One lysine stands out at this site on the stress-response A/B barrel domain-containing protein from Cadophora. It sits on a helix, where the starting nanobody (VHH) meets its charged tip, its hydrocarbon stem and the surface around it. The structures and binding changes described here are a model's predictions, not experimental observations.

Target sequence: MGGIIRVIMCKIPSEKGQQEFIELYRTMGATAVKDKKPYIVSLTIGVIYPDERSKGFNVVGKTEFKDLDDMKYYEIECEAHQKMKVRAHEIGIEDYILAYYEPAVEVTH

Starting nanobody: QVQLVESGGGLVQAEGSLRLSCLVSGDIFSTAILGWYRQAPGKQREFVARIFSGGSTYYADSVRGRFTISKDNSKKTLYLQMGSLQPEDTAVYYCRLDEWISYWGQGTQVTVSS

Here is the predicted structure of the unmutated complex.
């Protein structure tokens, strides 16, 4: 039960920037380790479909962790995530929304 | 609101030492990548030093061994200890905070006289 979901939504004006950001996530997802082992439970990233309700946000990433300790490791210690942040400022991100939570409801069919 | 305020600049003799501080407002200090950049008159702003949230540090070749970057999470303060200063270190020094968006301080002047 009870993992942690982390979501980031970004406004990235250029399509090239959007694709570069997605590639940074691909590299980060392939290389992220804790004690030399993969620890990210799941990772998805994609371009948001055009819709006025998205308010200009156009890329969304979702990362799942087994617990809050792993999510905090991701934010503070994870070298792969930090390398992504170094490159991300060159992407031209204009705004972002970040949230993380423990799912209160999970339904699978 | 993220704000960065540098202090500690001034005039110093060659071979001298100086410590710069950057006070950061906001809760993202501990998760951010923090760094120092400098801009000499007529030149482009250049990288000096960086400290990652986990504590790993990186330096420009021109300052390696002379400058030390550090931080104090409880005080939300980034530091740059500068030793063996030379006239070519004269510049406005800026602190920078990188989360997904980059934030800059206003800069502090360092002048090294020969």
């Amino acid at each position: 039960m009870g993992g942690i979901i982390r979501v980031i939504m970004c406004k990235i004006p250029s399509e090239k920037g959007q694709q570069e950001f997605i590639e940074l996530y691909r590299t980060m997802g392939a290389t992220a380790v804790k004690d030399k082992k993969p620890y990210i439970v799941s990772l998805t990233i994609g371009v948001i479909y055009p819709d006025e309700r998205s308010k200009g946000f156009n890329v969304v990433g979702k990362t799942e962790f087994k617990d809050l300790d792993d999510m905090k490791y991701y934010e503070i210690e994870c070298e792969a995530h930090q390398k992504m942040k170094v490159r991300a400022h060159e992407i031209g991100i204009e705004d972002y929304i970040l949230a993380y939570y423990e799912p209160a409801v999970e339904v699978t069919h | 609101q993220v704000q960065l305020v540098e202090s500690g600049g001034g005039l110093v003799q060659a071979e001298g030492s100086l410590r710069l501080s950057c006070l950061v407002s906001g809760d993202i200090f501990s998760t951010a990548i923090l760094g120092w950049y400098r801009q000499a008159p007529g030149k482009q702003r250049e990288f000096v030093a960086r400290i990652f949230s986990g504590g790993s540090t990186y330096y420009a070749d021109s300052v390696r061994g002379r400058f030390t970057i550090s931080k104090d999470n409880s005080k939300k303060t980034l530091y740059l200890q500068m030793g063996s200063l030379q006239p070519e270190d004269t510049a406005v020094y800026y602190c920078r905070l990188d989360e997904w968006i980059s934030y800059w301080g206003q800069g502090t002047q360092v002048t090294v006289s020969s």

Numbering runs sequentially along each chain rather than by an antibody scheme. The lysine is the target's K85, and the site spans helical residues from E75 to H89 and neighboring strand residues such as I8 and Y96. Every substitution is in the binder, and each round is compared with the baseline, the best design up to that point.

## Round 1: R50L

R50, in CDR2, has no consistent contact with the target. Replacing it with leucine is expected to reduce affinity. The variant cannot be placed reliably on the target, and the contacts do not explain why.

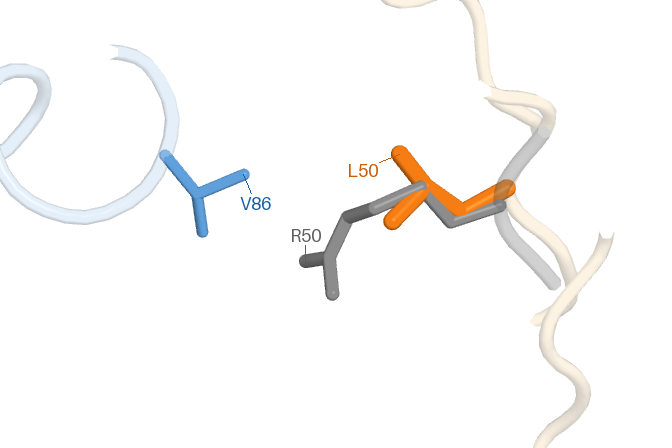
R50L near the target's V86, with the old side chain in gray, the new one in orange and target residues in blue. These views use one predicted model apiece and draw its polar contacts as dashes; only those that persist from model to model count as bonds in the text.

## Round 2: I33T

I33, in CDR1, rests against the target's helix at K85 and V86. Threonine here is computed to be strongly unfavorable, and no dependable binding pose emerges. Threonine keeps the branched shape but adds a hydroxyl, which is probably costly to bury against a valine and the stem of a lysine.

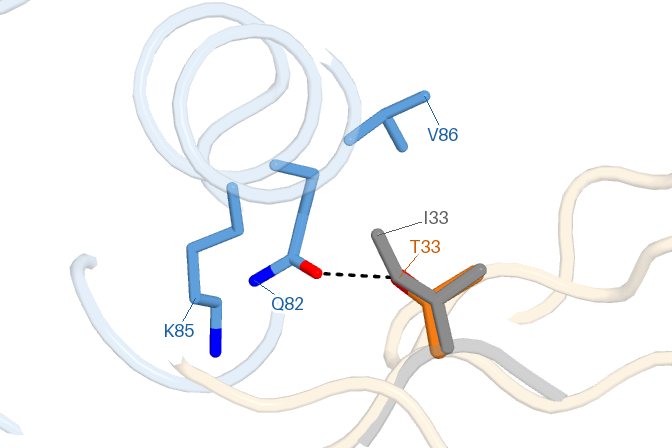
I33T with the target's Q82, K85 and V86.

## Round 3: Y58R

Y58, in CDR2, makes no lasting contact with the target. With arginine in its place, expected affinity is essentially unchanged. The arginine finds no steady partner either, so its charge apparently goes unused. The baseline keeps tyrosine.

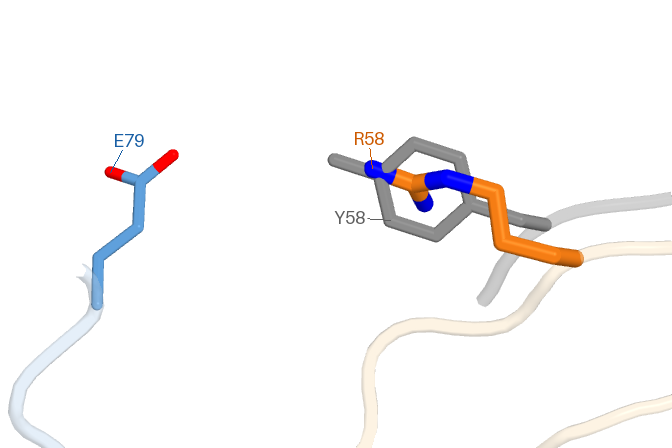
Y58R with the target's E79.

## Round 4: I101T

I101, in CDR3, lies against the target's strand residues D95 and Y96. The substitution to threonine is computed to be unfavorable. The new residue touches the target's I93 and E94 instead, suggesting that a smaller, more polar side chain cannot maintain the fit against the aromatic ring.

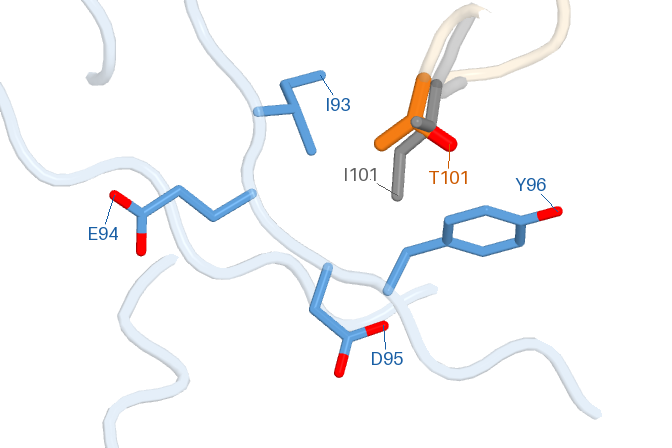
I101T with the target's I93, E94, D95 and Y96.

## Round 5: I101R

The same isoleucine, with its contacts to the target's D95 and Y96, now becomes arginine. This is expected to reduce affinity. Arginine still touches Y96 and hydrogen-bonds to the backbone of E94, but forms no salt bridge with either acidic residue. One plausible reading is that a flexible, charged chain is a poor replacement for compact nonpolar packing.

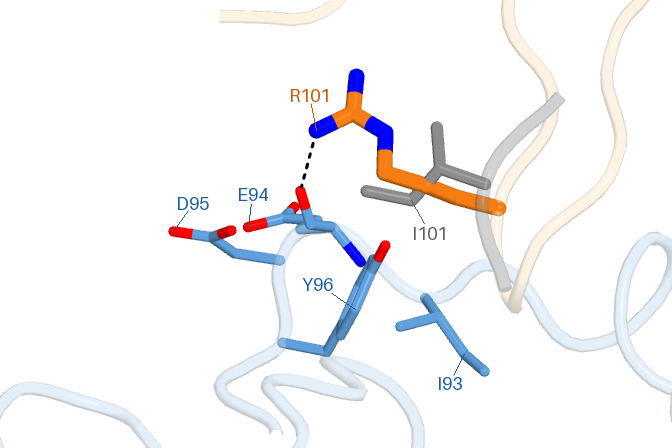
I101R beside the target's I93, E94, D95 and Y96.

## Round 6: S53V and G54W

In CDR2, S53 touches the target's I76 and hydrogen-bonds to its backbone and to Q82, while G54 makes a backbone-to-backbone hydrogen bond with I76. Changing them to valine and tryptophan is computed to be unfavorable, and the pose becomes uncertain. Valine removes a hydroxyl and tryptophan adds bulk where the backbones meet; either could be responsible.

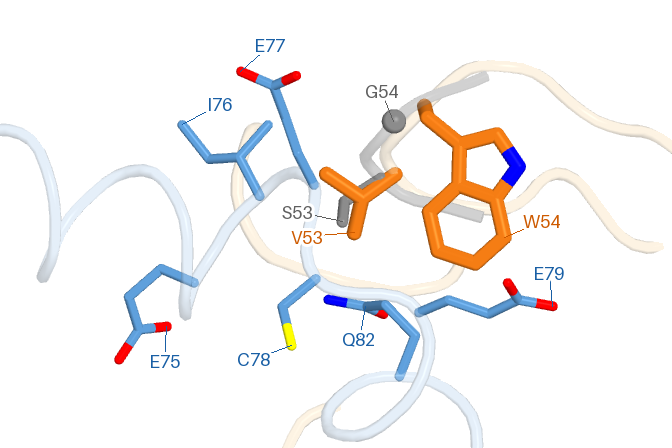
S53V and G54W with the target's E75 through E79 and Q82.

## Round 7: W100Y

W100, in CDR3, fills a pocket between the target's helices and strands, lined by I8, F21, H81, M84, K85, A88, I93 and Y96. Tyrosine at this position is expected to enhance affinity. Its ring retains contact with I8, F21, M84, K85 and Y96, and it gains hydrogen bonds to the target's R6 and H81. The pocket seems to suit a ring whose polar tip can reach those partners. W100Y enters the baseline.

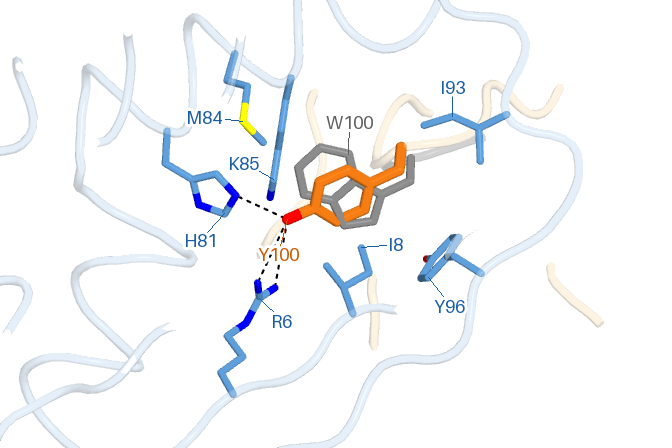
W100Y among the target's R6, I8, H81, M84, K85, I93 and Y96.

## Round 8: Y100F

Y100 combines nonpolar packing with hydrogen bonds to the target's R6 and H81, and phenylalanine differs from it only by lacking the hydroxyl. The change is computed to be unfavorable. The ring still sits against the target's I8, F21, M84 and Y96, and now I93, but the hydrogen bonds and the K85 contact are gone. This supports the inference that the hydroxyl gives tyrosine its advantage.

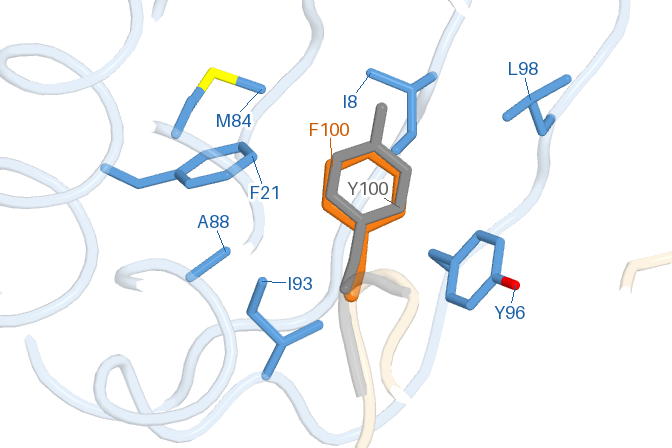
Y100F among the target's I8, F21, M84, A88, I93, Y96 and L98.

## Round 9: F52S and Y100E

F52, in CDR2, covers the target's Q82 and V86, and Y100 occupies the pocket. Swapping them for serine and glutamate is expected to reduce affinity sharply. The model no longer settles on a pose. Losing both aromatic surfaces and putting a charge in a largely nonpolar pocket are plausible causes, but their shares cannot be separated.

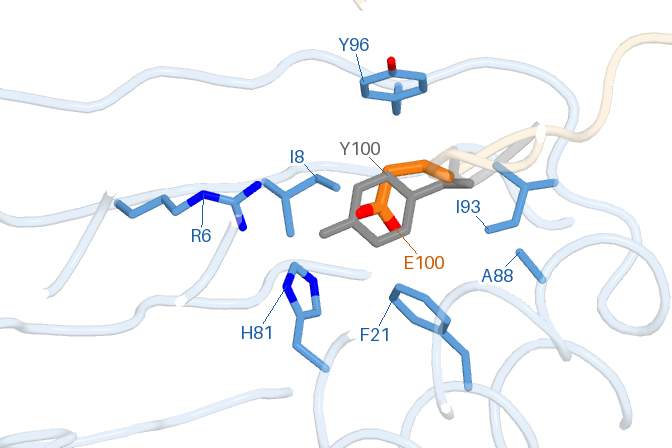
Y100E with the target's R6, I8, F21, H81, A88, I93 and Y96.

## Round 10: I33M and R96E

I33 contacts the target's K85 and V86, while the binder's R96, in CDR3, now leans on the target's H89. Methionine and glutamate together are computed to be highly unfavorable. M33 keeps the same partners, but E96 only grazes H89. Elsewhere, the binder's D98 takes up packing and a hydrogen bond with H89, Y100 reaches the target's I93, and F52 leaves Q82. The charge reversal may unsettle CDR3, though methionine could also contribute.

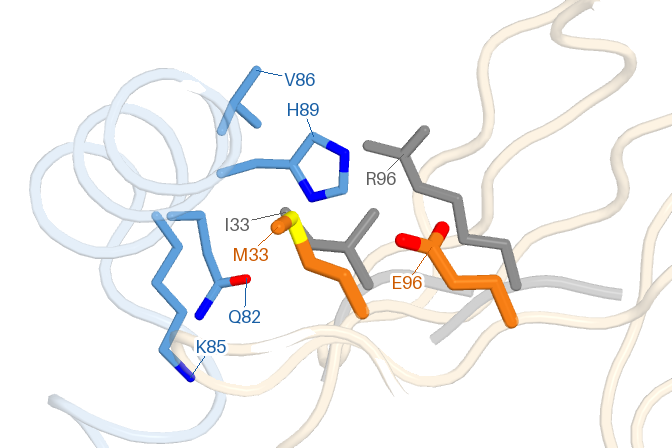
I33M and R96E with the target's Q82, K85, V86 and H89.

## Round 11: S30W

S30, in CDR1, just brushes the target's I76. Tryptophan here is computed to be roughly neutral. Despite its size, it makes no more than the same glancing contact, so the position probably lies outside the working interface. Serine stays.

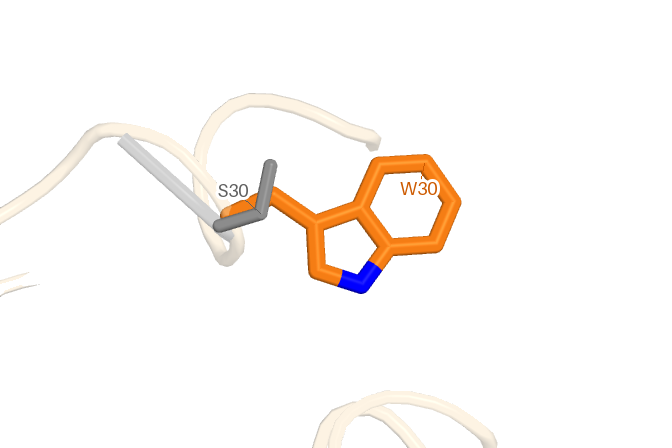
S30W, with no target residue close enough to be drawn.

## Round 12: G54D and Y100W

G54 bonds to the backbone of the target's I76, and Y100 bonds to its R6 and H81. Aspartate at the first position and tryptophan at the second are expected to reduce affinity greatly, leaving no trustworthy pose. Since Y100W restores the original residue, this variant is simply the starting design plus G54D. The starting design does adopt a pose, which implicates the aspartate. It may crowd the backbone contact or be repelled by the target's nearby glutamates.

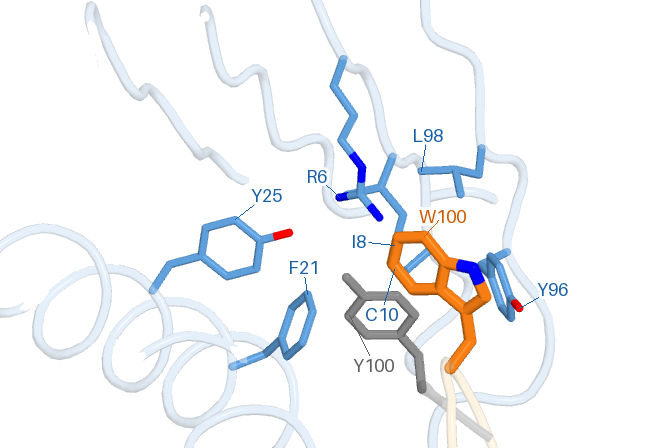
Y100W, with the variant laid onto the earlier design's pose, among the target's R6, I8, C10, F21, Y25, Y96 and L98.

## Round 13: R96K

The binder's R96 lies against the target's H89. Lysine leaves expected affinity about where it was. It hardly reaches H89, so that contact seems dispensable when the positive charge is retained. The baseline keeps arginine.

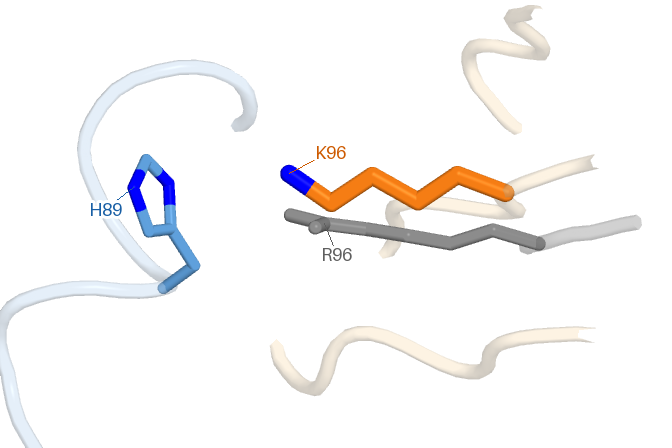
R96K with the target's H89.

## Round 14: I33V

I33 sits on the target's K85 and V86, and valine shortens it by one carbon. The substitution is computed to be favorable. V33 contacts Q82 and V86, and its neighbors adjust: R50 reaches V86, F52 trades V86 for the target's K83, and S53 adds a backbone hydrogen bond to Q82. T31 loses touch with the target's E75, and Y100 with M84.

The smaller side chain may let CDR2 settle more closely on the helix. Valine and threonine are nearly the same shape, so round 2 probably reflects polarity rather than size. I33V is carried forward.

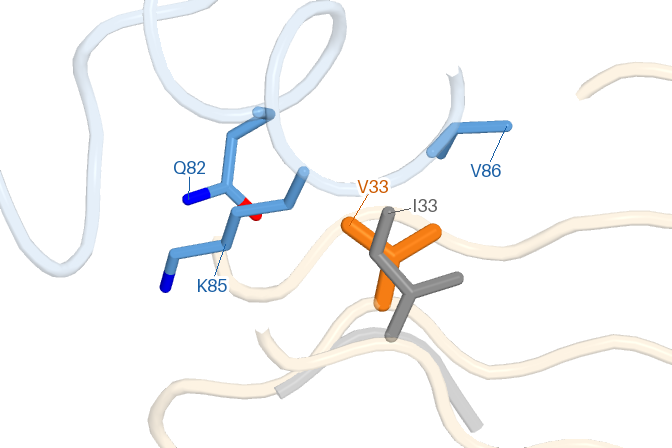
I33V with the target's Q82, K85 and V86.

## Round 15: S53Q

S53 touches the target's I76 and hydrogen-bonds to its backbone, and bonds to Q82 through both side chain and backbone. Glutamine is expected to make little difference to affinity. It rests on I76 and Q82 and keeps the backbone bond to Q82, but the serine's other bonds disappear, as does the G54 bond to I76. A new hydrogen bond from the binder's S56 to the target's E79 may help compensate. The baseline retains serine.

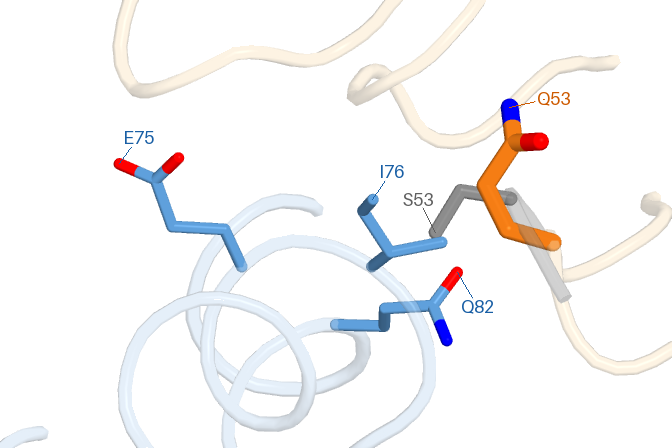
S53Q with the target's E75, I76 and Q82.

## Round 16: S56K and E99D

S56, in CDR2, has only marginal contact with the target's E79. E99, in CDR3, lies along the target's K85 and forms a salt bridge with it. Lysine and aspartate at these respective positions are expected to enhance affinity. K56 makes a salt bridge with E79, while the shorter D99 preserves the bridge to K85 and adds a hydrogen bond to the target's Y96. Either could account for the gain, and both join the baseline.

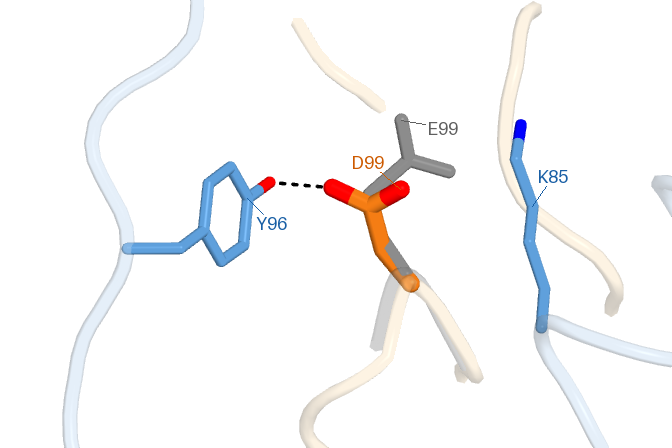
E99D with the target's K85 and Y96.

## Round 17: I101P

In the current baseline, I101 nestles against the target's I93, D95 and Y96. For proline, the computed effect is strongly unfavorable. Only the Y96 contact survives. Proline has less reach and restricts the backbone immediately after Y100, and both features probably spoil the fit.

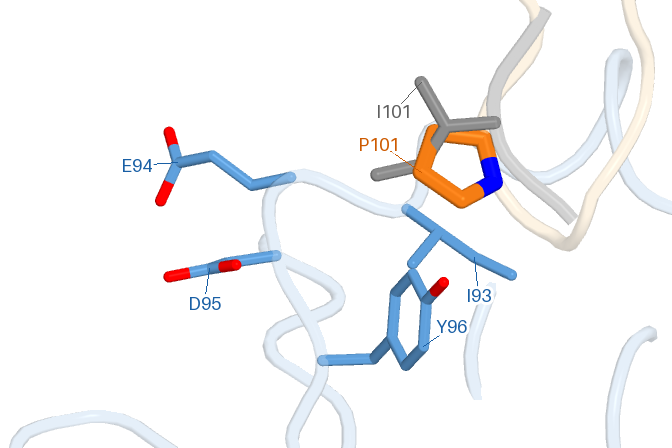
I101P with the target's I93, E94, D95 and Y96.

## Round 18: I101F

Phenylalanine now replaces I101 on that same patch of the target's I93, D95 and Y96. It is expected to reduce affinity substantially. The ring keeps these partners and adds E94, while S53 gains packing on the target's I76 and R96 a hydrogen bond to H89. However, Y100 loses contact with K85, and the binder's S102 loses its hydrogen bond to H89. The larger ring may displace CDR3, a reminder that touching more of the target need not mean fitting it better.

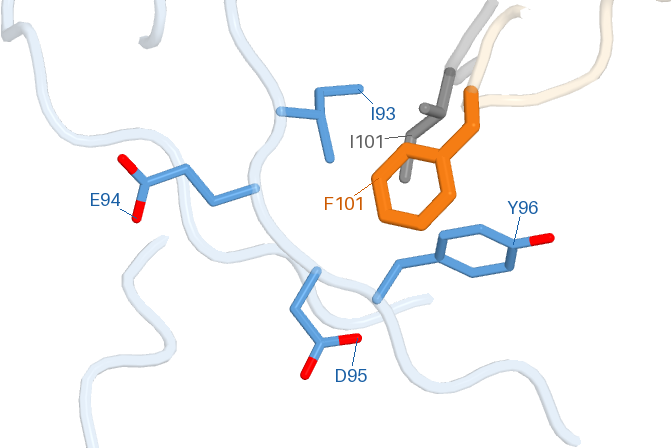
I101F with the target's I93, E94, D95 and Y96.

## What this target wants from a binder

The best design is the baseline from round 16, carrying I33V, S56K, E99D and W100Y. Its modelled interface is confident, and its predicted affinity is much higher than that of the starting nanobody.

Final nanobody: QVQLVESGGGLVQAEGSLRLSCLVSGDIFSTAVLGWYRQAPGKQREFVARIFSGGKTYYADSVRGRFTISKDNSKKTLYLQMGSLQPEDTAVYYCRLDDYISYWGQGTQVTVSS

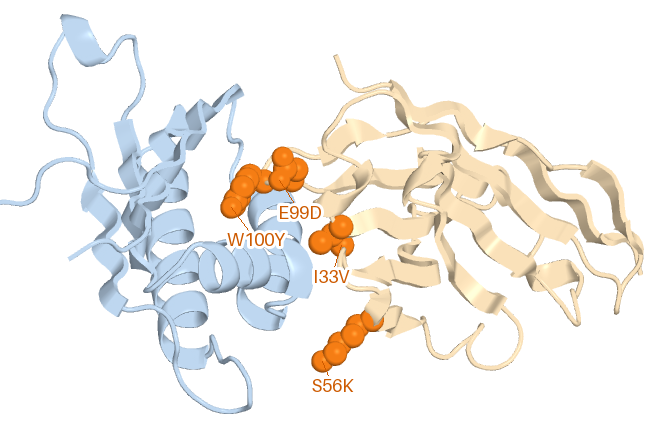
The whole final complex, with the target in pale blue, the binder in pale orange and the side chains that differ from the start as orange spheres.

The predictions favor tyrosine at binder position 100, with its ring in the pocket formed by the target's I8, F21 and Y96 and its hydroxyl paired with R6 and H81. Beside it, position 101 prefers the medium-sized, branched, nonpolar isoleucine to threonine, arginine, proline or phenylalanine.

Along the helix, the predictions favor a small nonpolar side chain at binder position 33, with valine the best of those tried. They also favor complementary charges, with the binder's K56 facing the target's E79 and D99 facing K85, although these substitutions are supported only as a pair. The binder's R50, F52 and G54 are best retained, as is a positive residue at 96, though the evidence for F52 and for that charge comes from paired changes. Positions 30, 53 and 58 tolerate the substitutions tried without predicted gain.

The changes to avoid, on these predictions, are a polar group at 33, an acid or probably a bulky side chain at 54, loss of the hydroxyl or ring at 100, and a change in size or character at 101.